The target is nitrogen regulatory protein P-II from Pseudomonadota.

Target sequence: MLVVRRKLEIFVEPHARERIEAMLGASGFKGWSVFEGFEGSGAHGVWRQSGVDEKGLNLLIAIGDEQAAEAALTWLGDYFKIYPGIVSASDVEVMRAERF

Starting binder: SREADEKARTAVRELARALREAKEKGDSVRKVLEAKVMGVVKLSLGADEKFGYRVRKVLHQFGGKLDNPAYKATYEEIDAIEAAAN

Here is the predicted structure of the unmutated complex.
Amino acid sequence: MLVVRRKLEIFVEPHARERIEAMLGASGFKGWSVFEGFEGSGAHGVWRQSGVDEKGLNLLIAIGDEQAAEAALTWLGDYFKIYPGIVSASDVEVMRAERF
Amino acid sequence: SREADEKARTAVRELARALREAKEKGDSVRKVLEAKVMGVVKLSLGADEKFGYRVRKVLHQFGGKLDNPAYKATYEEIDAIEAAAN
Repeated sequence: MLVVRRKLEIFVEPHARERIEAMLGASGFKGWSVFEGFEGSGAHGVWRQSGVDEKGLNLLIAIGDEQAAEAALTWLGDYFKIYPGIVSASDVEVMRAERF
Repeated sequence: SREADEKARTAVRELARALREAKEKGDSVRKVLEAKVMGVVKLSLGADEKFGYRVRKVLHQFGGKLDNPAYKATYEEIDAIEAAAN
């Protein structure tokens, strides 16, 4: 049976990963996944992950209930006033909803 | 550009000086960072890519430590911010 939950997709510079992970835990998410970006294009030009210097993007995906998502989005709103990044939110149907 | 880089370097040095002055006077280092960090980050986005990333990384690490209200900034950490302008 599928149940509706809120999914966040968070794009940040790699050095921000641990701070974002701490925020997701504090907001009430039970888990998330982190993906390294290979390359992309944005307002500040084309970027590409370097094997020597870690530059690029991390994508964090977290699915949780409305309360956790609201707390995270509130925090991210303040965070993105200062630091570069993007967050999107969507409603998704999940199996095993108790895990989210 | 060279002009964008120099603006960003100047802003980093000015931030480091303000942070050091606050620590010497016993004023809030966190309040100084909060007042100035957005401007420095914005300038870093217009500067050389590697330099801008270095600046944002060191500012993010420092700001993350200040999230703990019991944390006391050290001169070594403020020096690291200034060094990012070199």

Every structure and binding effect here is a computer prediction, not a measurement.

## Mutant 1

E49W+R56Q+H60F changes helix 3 of the starting binder, which has no reliable pose to show contacts. How does it alter predicted recognition of the target?

Recognition worsens. The mutant also lacks a reliable pose, so contacts cannot explain why. The start remains the running best.

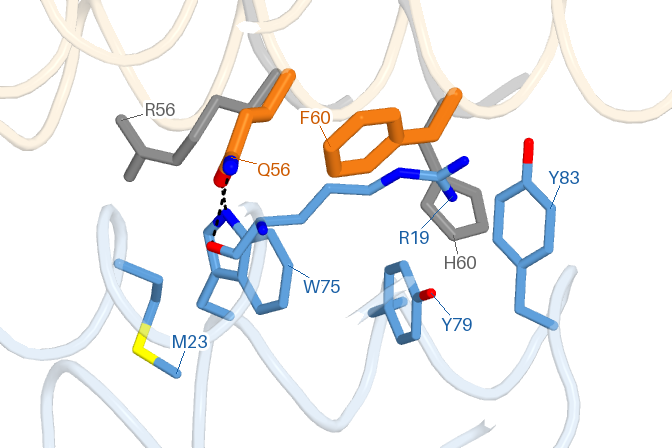
R56Q and H60F in superimposed binders near target R19, Y79 and Y83, with old side chains gray, new ones orange and target residues blue. Dashes in these pictures mark polar contacts in a single prediction; the discussion ignores those that don't recur across predictions.

## Mutant 2

M38F+H60A+G64H alters helices 2 and 3, where contacts are still unknown. Is it predicted to bind better than the running best?

No, it is poorer. Its placement stays uncertain, and no single substitution can be blamed.

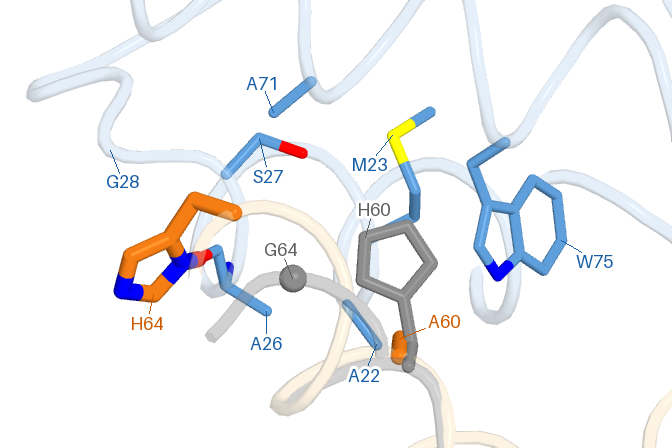
H60A and G64H in superimposed binders near target A22, M23 and W75.

## Mutant 3

E49M removes a helix 3 charge with no known partner. True or false: predicted binding changes very little.

False; it deteriorates. Without a dependable pose, the cause is unclear.

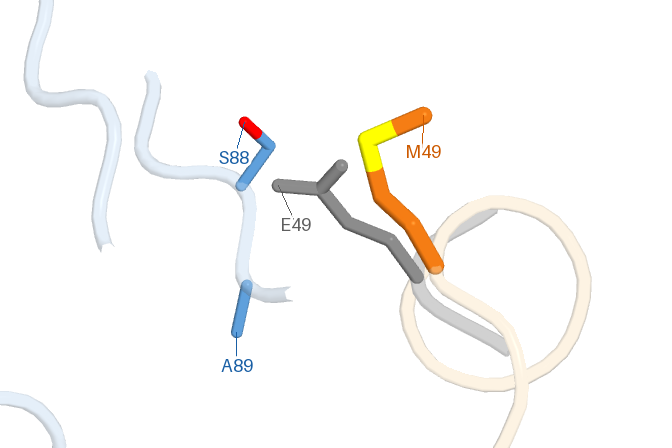
E49M in superimposed binders near target S88 and A89.

## Mutant 4

M38A shortens a helix 2 residue whose contacts are unknown. Would you expect a stronger or weaker binder?

Stronger, by prediction, and it becomes the running best. A credible pose emerges, with A38 against target I82. A small side chain probably lets the helix approach where methionine, or the earlier phenylalanine, would crowd it.

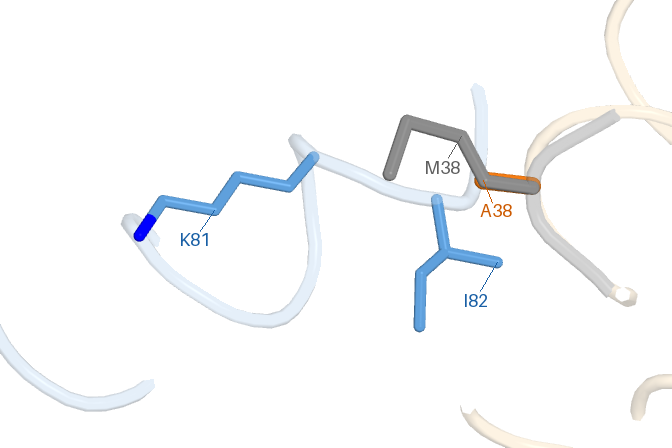
M38A beside target K81 and I82.

## Mutant 5

R56N replaces a helix 3 arginine that touches target P84 and forms a salt bridge with target E13. What is the predicted consequence?

Decline. The drop is large, and the pose becomes unreliable. Short, neutral asparagine cannot make the salt bridge, which likely anchors the binder.

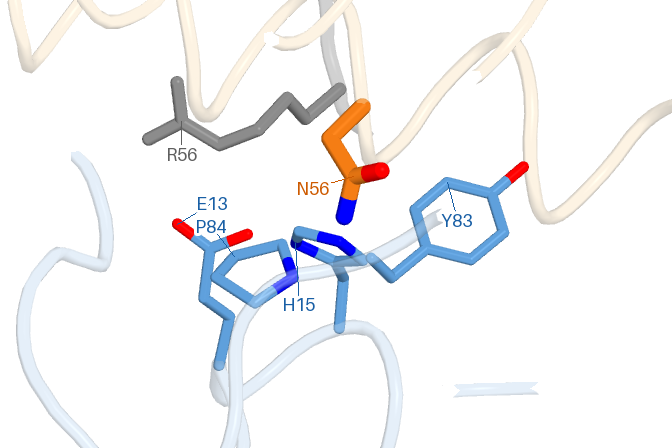
R56N overlaid on the earlier pose, near target E13, H15 and P84.

## Mutant 6

G63H adds a side chain in helix 3, where glycine only grazes target R19. Is there any binding benefit?

Yes, a predicted benefit, and it is carried forward. H63 hydrogen-bonds to target Y83, which likely explains the gain. Replacing glycine may also steady the helix.

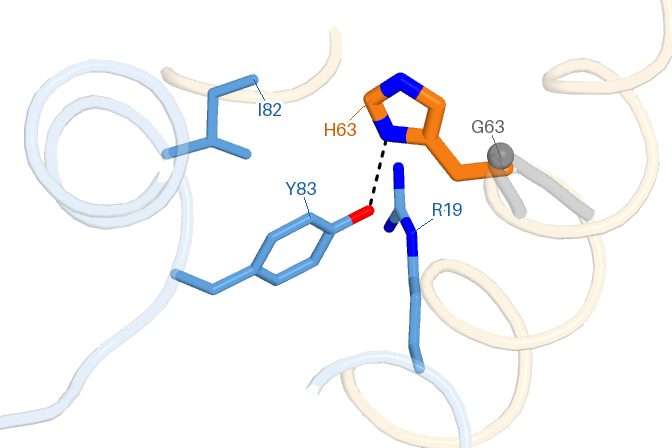
G63H near target R19, I82 and Y83.

## Mutant 7

R56Y+L59F+H60V changes helix 3. R56 meets target E13 and P84, and L59 brushes target Y83. H60 lies against target H15, A16, R19, Y79 and Y83, hydrogen-bonding to Y79. How does predicted recognition change?

It worsens sharply, leaving no trustworthy pose. The new side chains can make neither the salt bridge nor that hydrogen bond, a plausible cause, though their effects cannot be separated.

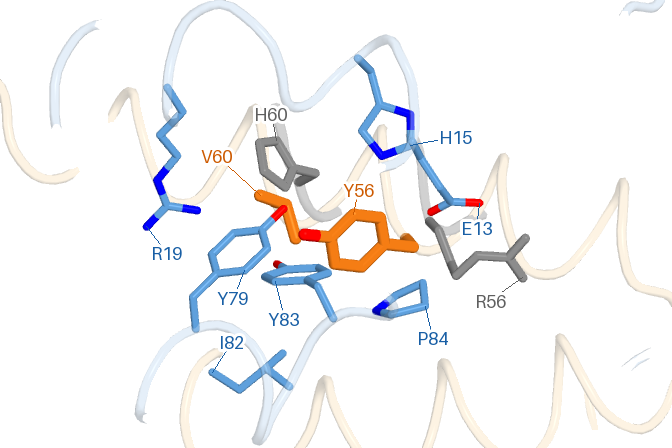
R56Y and H60V overlaid on the earlier pose, near target E13, R19 and Y79.

## Mutant 8

Consider V37F+V41W+K57Y. In helix 2, both valines touch target I82, and V41 also meets target Y83. In helix 3, K57 rests on target H15. Does this mutant beat the running best?

No, it is predicted to be far poorer and has no settled pose. The aromatic rings may be too bulky here, but none is tested alone.

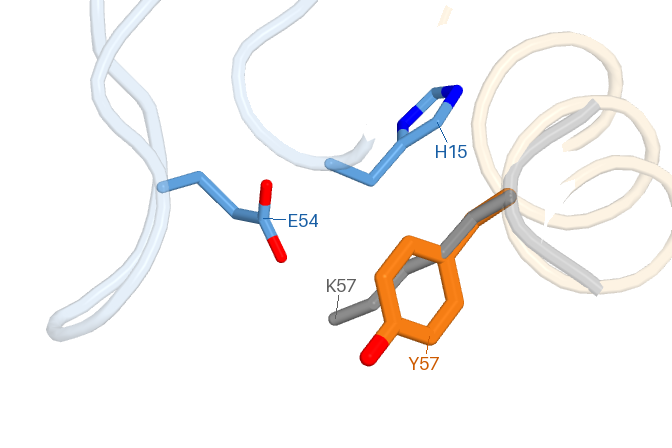
K57Y overlaid on the earlier pose, near target H15 and E54.

## Mutant 9

R56K swaps the arginine contacting target E13 and P84 for lysine. True or false: predicted binding changes very little.

False; it improves, giving a new running best. K56 keeps the E13 salt bridge and touches target H15 instead of P84. Binder E49 gains a salt bridge with target K55, and binder E34 replaces V37, A38 and V41 against target I82, although binder R30 nears the like-charged target R19. Keeping the positive charge probably preserves the anchor, but the source of the gain is unclear.

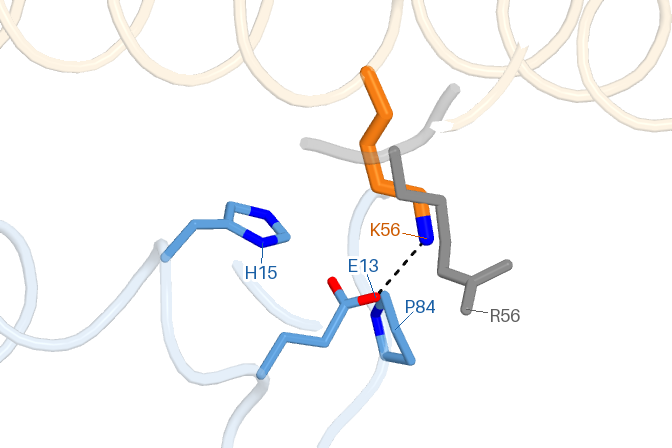
R56K near target E13, H15 and P84.

## Mutant 10

In E24D+K56R+H60D, helix 1 residue E24 has no lasting target contact. K56 meets target E13 and H15, while H60 sits among target H15, A16, R19, Y79 and Y83. Is the result stronger or weaker?

Stronger, as modelled, and all three substitutions are carried forward. D60 forms a salt bridge with target R19 and hydrogen-bonds to H15 and Y79. R56 keeps the E13 bridge and regains P84, while D24 stays out of contact. Binder V37, A38 and V41 return to target I82 in place of E34, and binder H63 loses its packing on Y83. Aspartate complements R19 and may drive the gain, but no mutant isolates it.

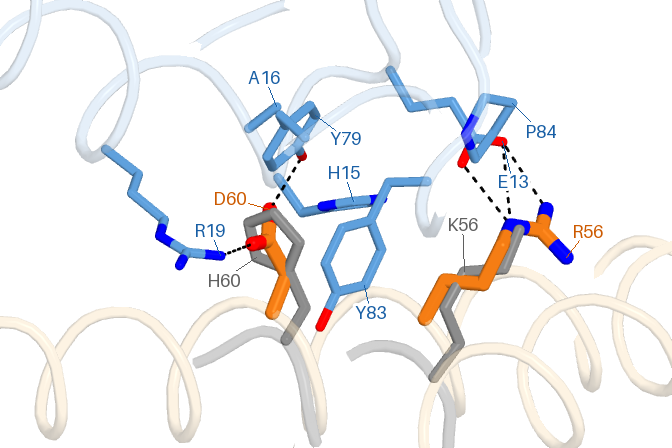
K56R and H60D near target E13, H15, R19 and Y79.

## Mutant 11

Y53L+L59T+D67S spans helix 3. Y53 covers target E13, P14, H15 and E54 and hydrogen-bonds to the H15 backbone. L59 skims target Y83, and D67 pairs with target R19. What verdict describes the predicted consequence?

Decline. L53 touches only target E13 and K55, S67 loses the salt bridge, and T59 still skims Y83. Binder A38 also leaves target I82, while binder R56 adds packing on E13. The lost polar bonds and ring contacts probably share the blame.

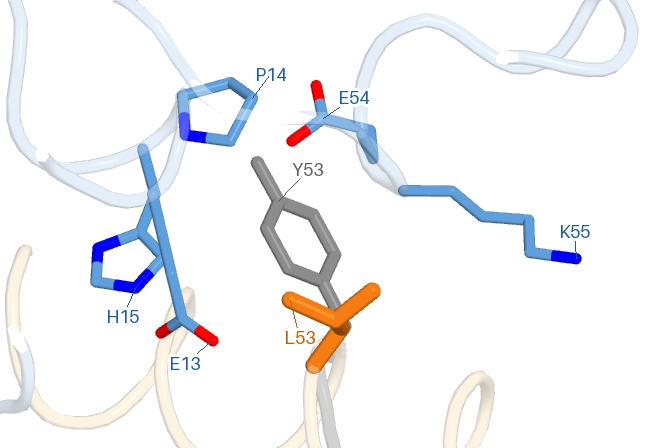
Y53L near target E13, P14, H15, E54 and K55.

## Mutant 12

F51L changes a helix 3 residue with no persistent target contact. Is any benefit predicted?

No benefit, no harm, so the running best stands. Leucine also stays off the target, which likely explains the tie.

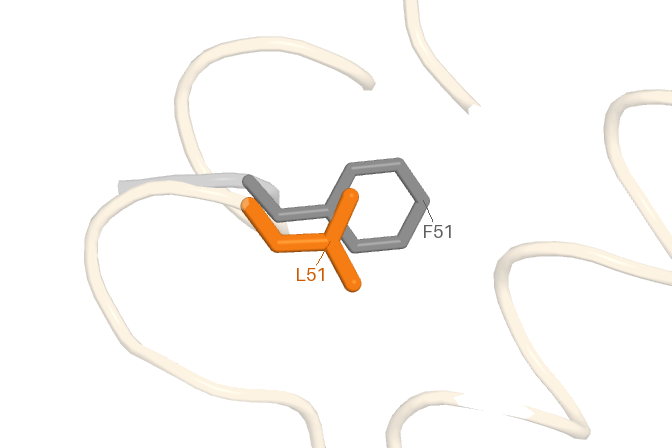
F51L, with no target residue close enough to show.

## Mutant 13

Y75D puts a charge in helix 4, where tyrosine makes no regular target contact. How does predicted recognition respond?

It is essentially unchanged, and the substitution is not kept. D75 finds no partner either, presumably being too distant.

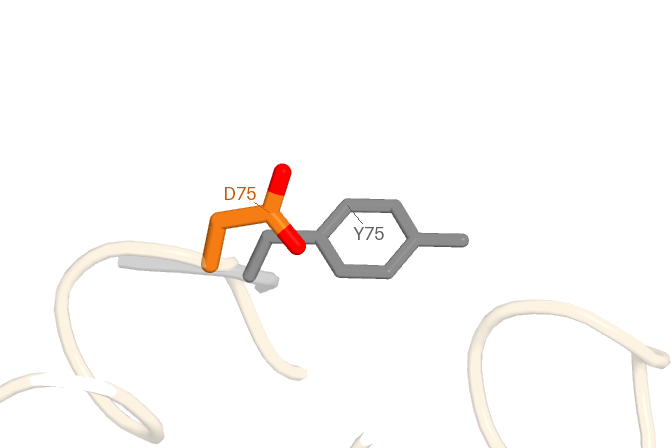
Y75D, with no target residue nearby.

## Mutant 14

K31A trims a helix 2 lysine that does not consistently touch the target. Is this a better binder than the running best?

No, they are predicted to be on par, and K31 stays. Alanine makes no contact either, suggesting the charge contributes little.

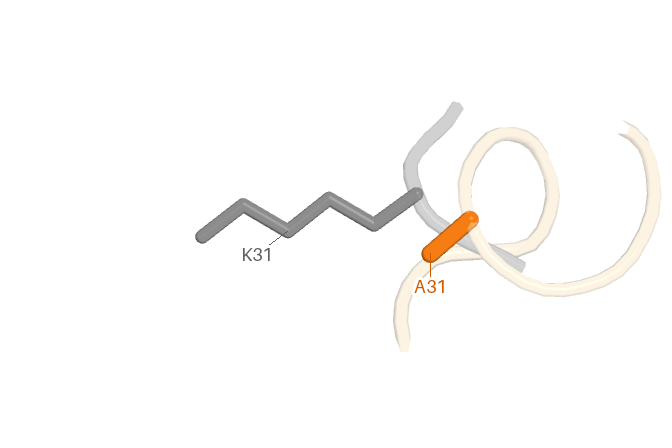
K31A, with no target residue in view.

## Mutant 15

H63D replaces the histidine that leans on target R19 and hydrogen-bonds to target Y83. True or false: predicted binding changes very little.

True, so H63 stays. D63 keeps the hydrogen bond, packs on Y83 and adds a salt bridge with R19, while binder L45 reaches target P84. The extra charge may add little because binder D60 and D67 already pair with R19.

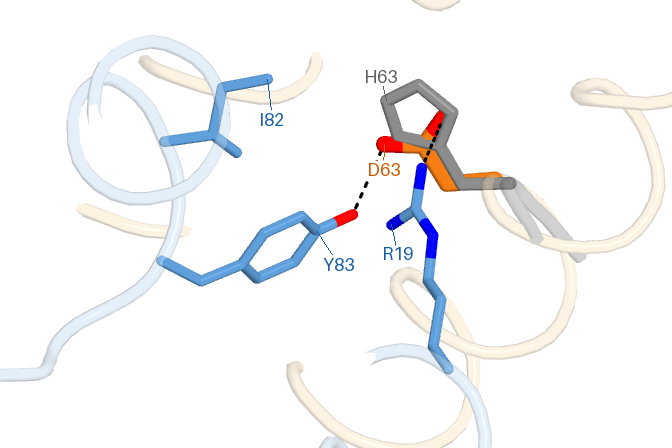
H63D near target R19, I82 and Y83.

## Mutant 16

K57H replaces a lysine that touches target H15 and forms a salt bridge with target E54. Stronger or weaker?

Neither; predicted binding is comparable, and K57 stays. H57 keeps H15 but loses E54, which binder K50 now touches. That salt bridge appears dispensable.

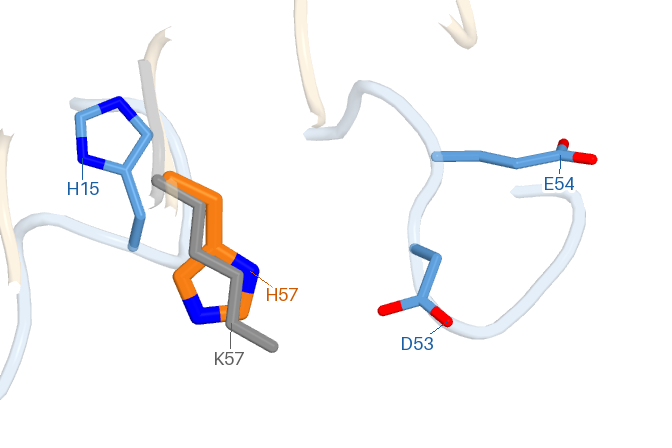
K57H near target H15, D53 and E54.

## What the target wants

The overall best is mutant 10, which differs from the start by E24D+M38A+H60D+G63H. It has a confidently modelled interface and far better predicted binding.

Final binder: SREADEKARTAVRELARALREAKDKGDSVRKVLEAKVAGVVKLSLGADEKFGYRVRKVLDQFHGKLDNPAYKATYEEIDAIEAAAN

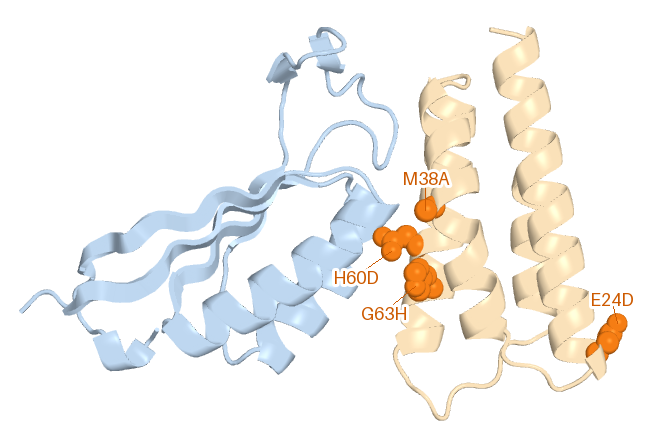
The final complex, with the target pale blue, the binder pale orange and side chains that differ from the start as orange spheres.

The predictions favor an interface led by binder helix 3. Position 56 needs a long, positive side chain, arginine or lysine, for target E13. Position 63 needs a hydrogen-bond partner for target Y83, and histidine or aspartate serves. Aspartates at 60 and 67 suit target R19, and tyrosine at 53 suits the target's E13 to H15 stretch, although these preferences rest on combined substitutions. On helix 2, compact nonpolar residues at 37, 38 and 41 fit against target I82, with the clearest evidence for A38.

Positions 31, 51, 57 and 75 tolerate the changes tried. The predictions argue against a neutral residue at 56 and, less firmly, against bulky side chains facing target I82 or stripping the polar contacts from 53, 60 and 67.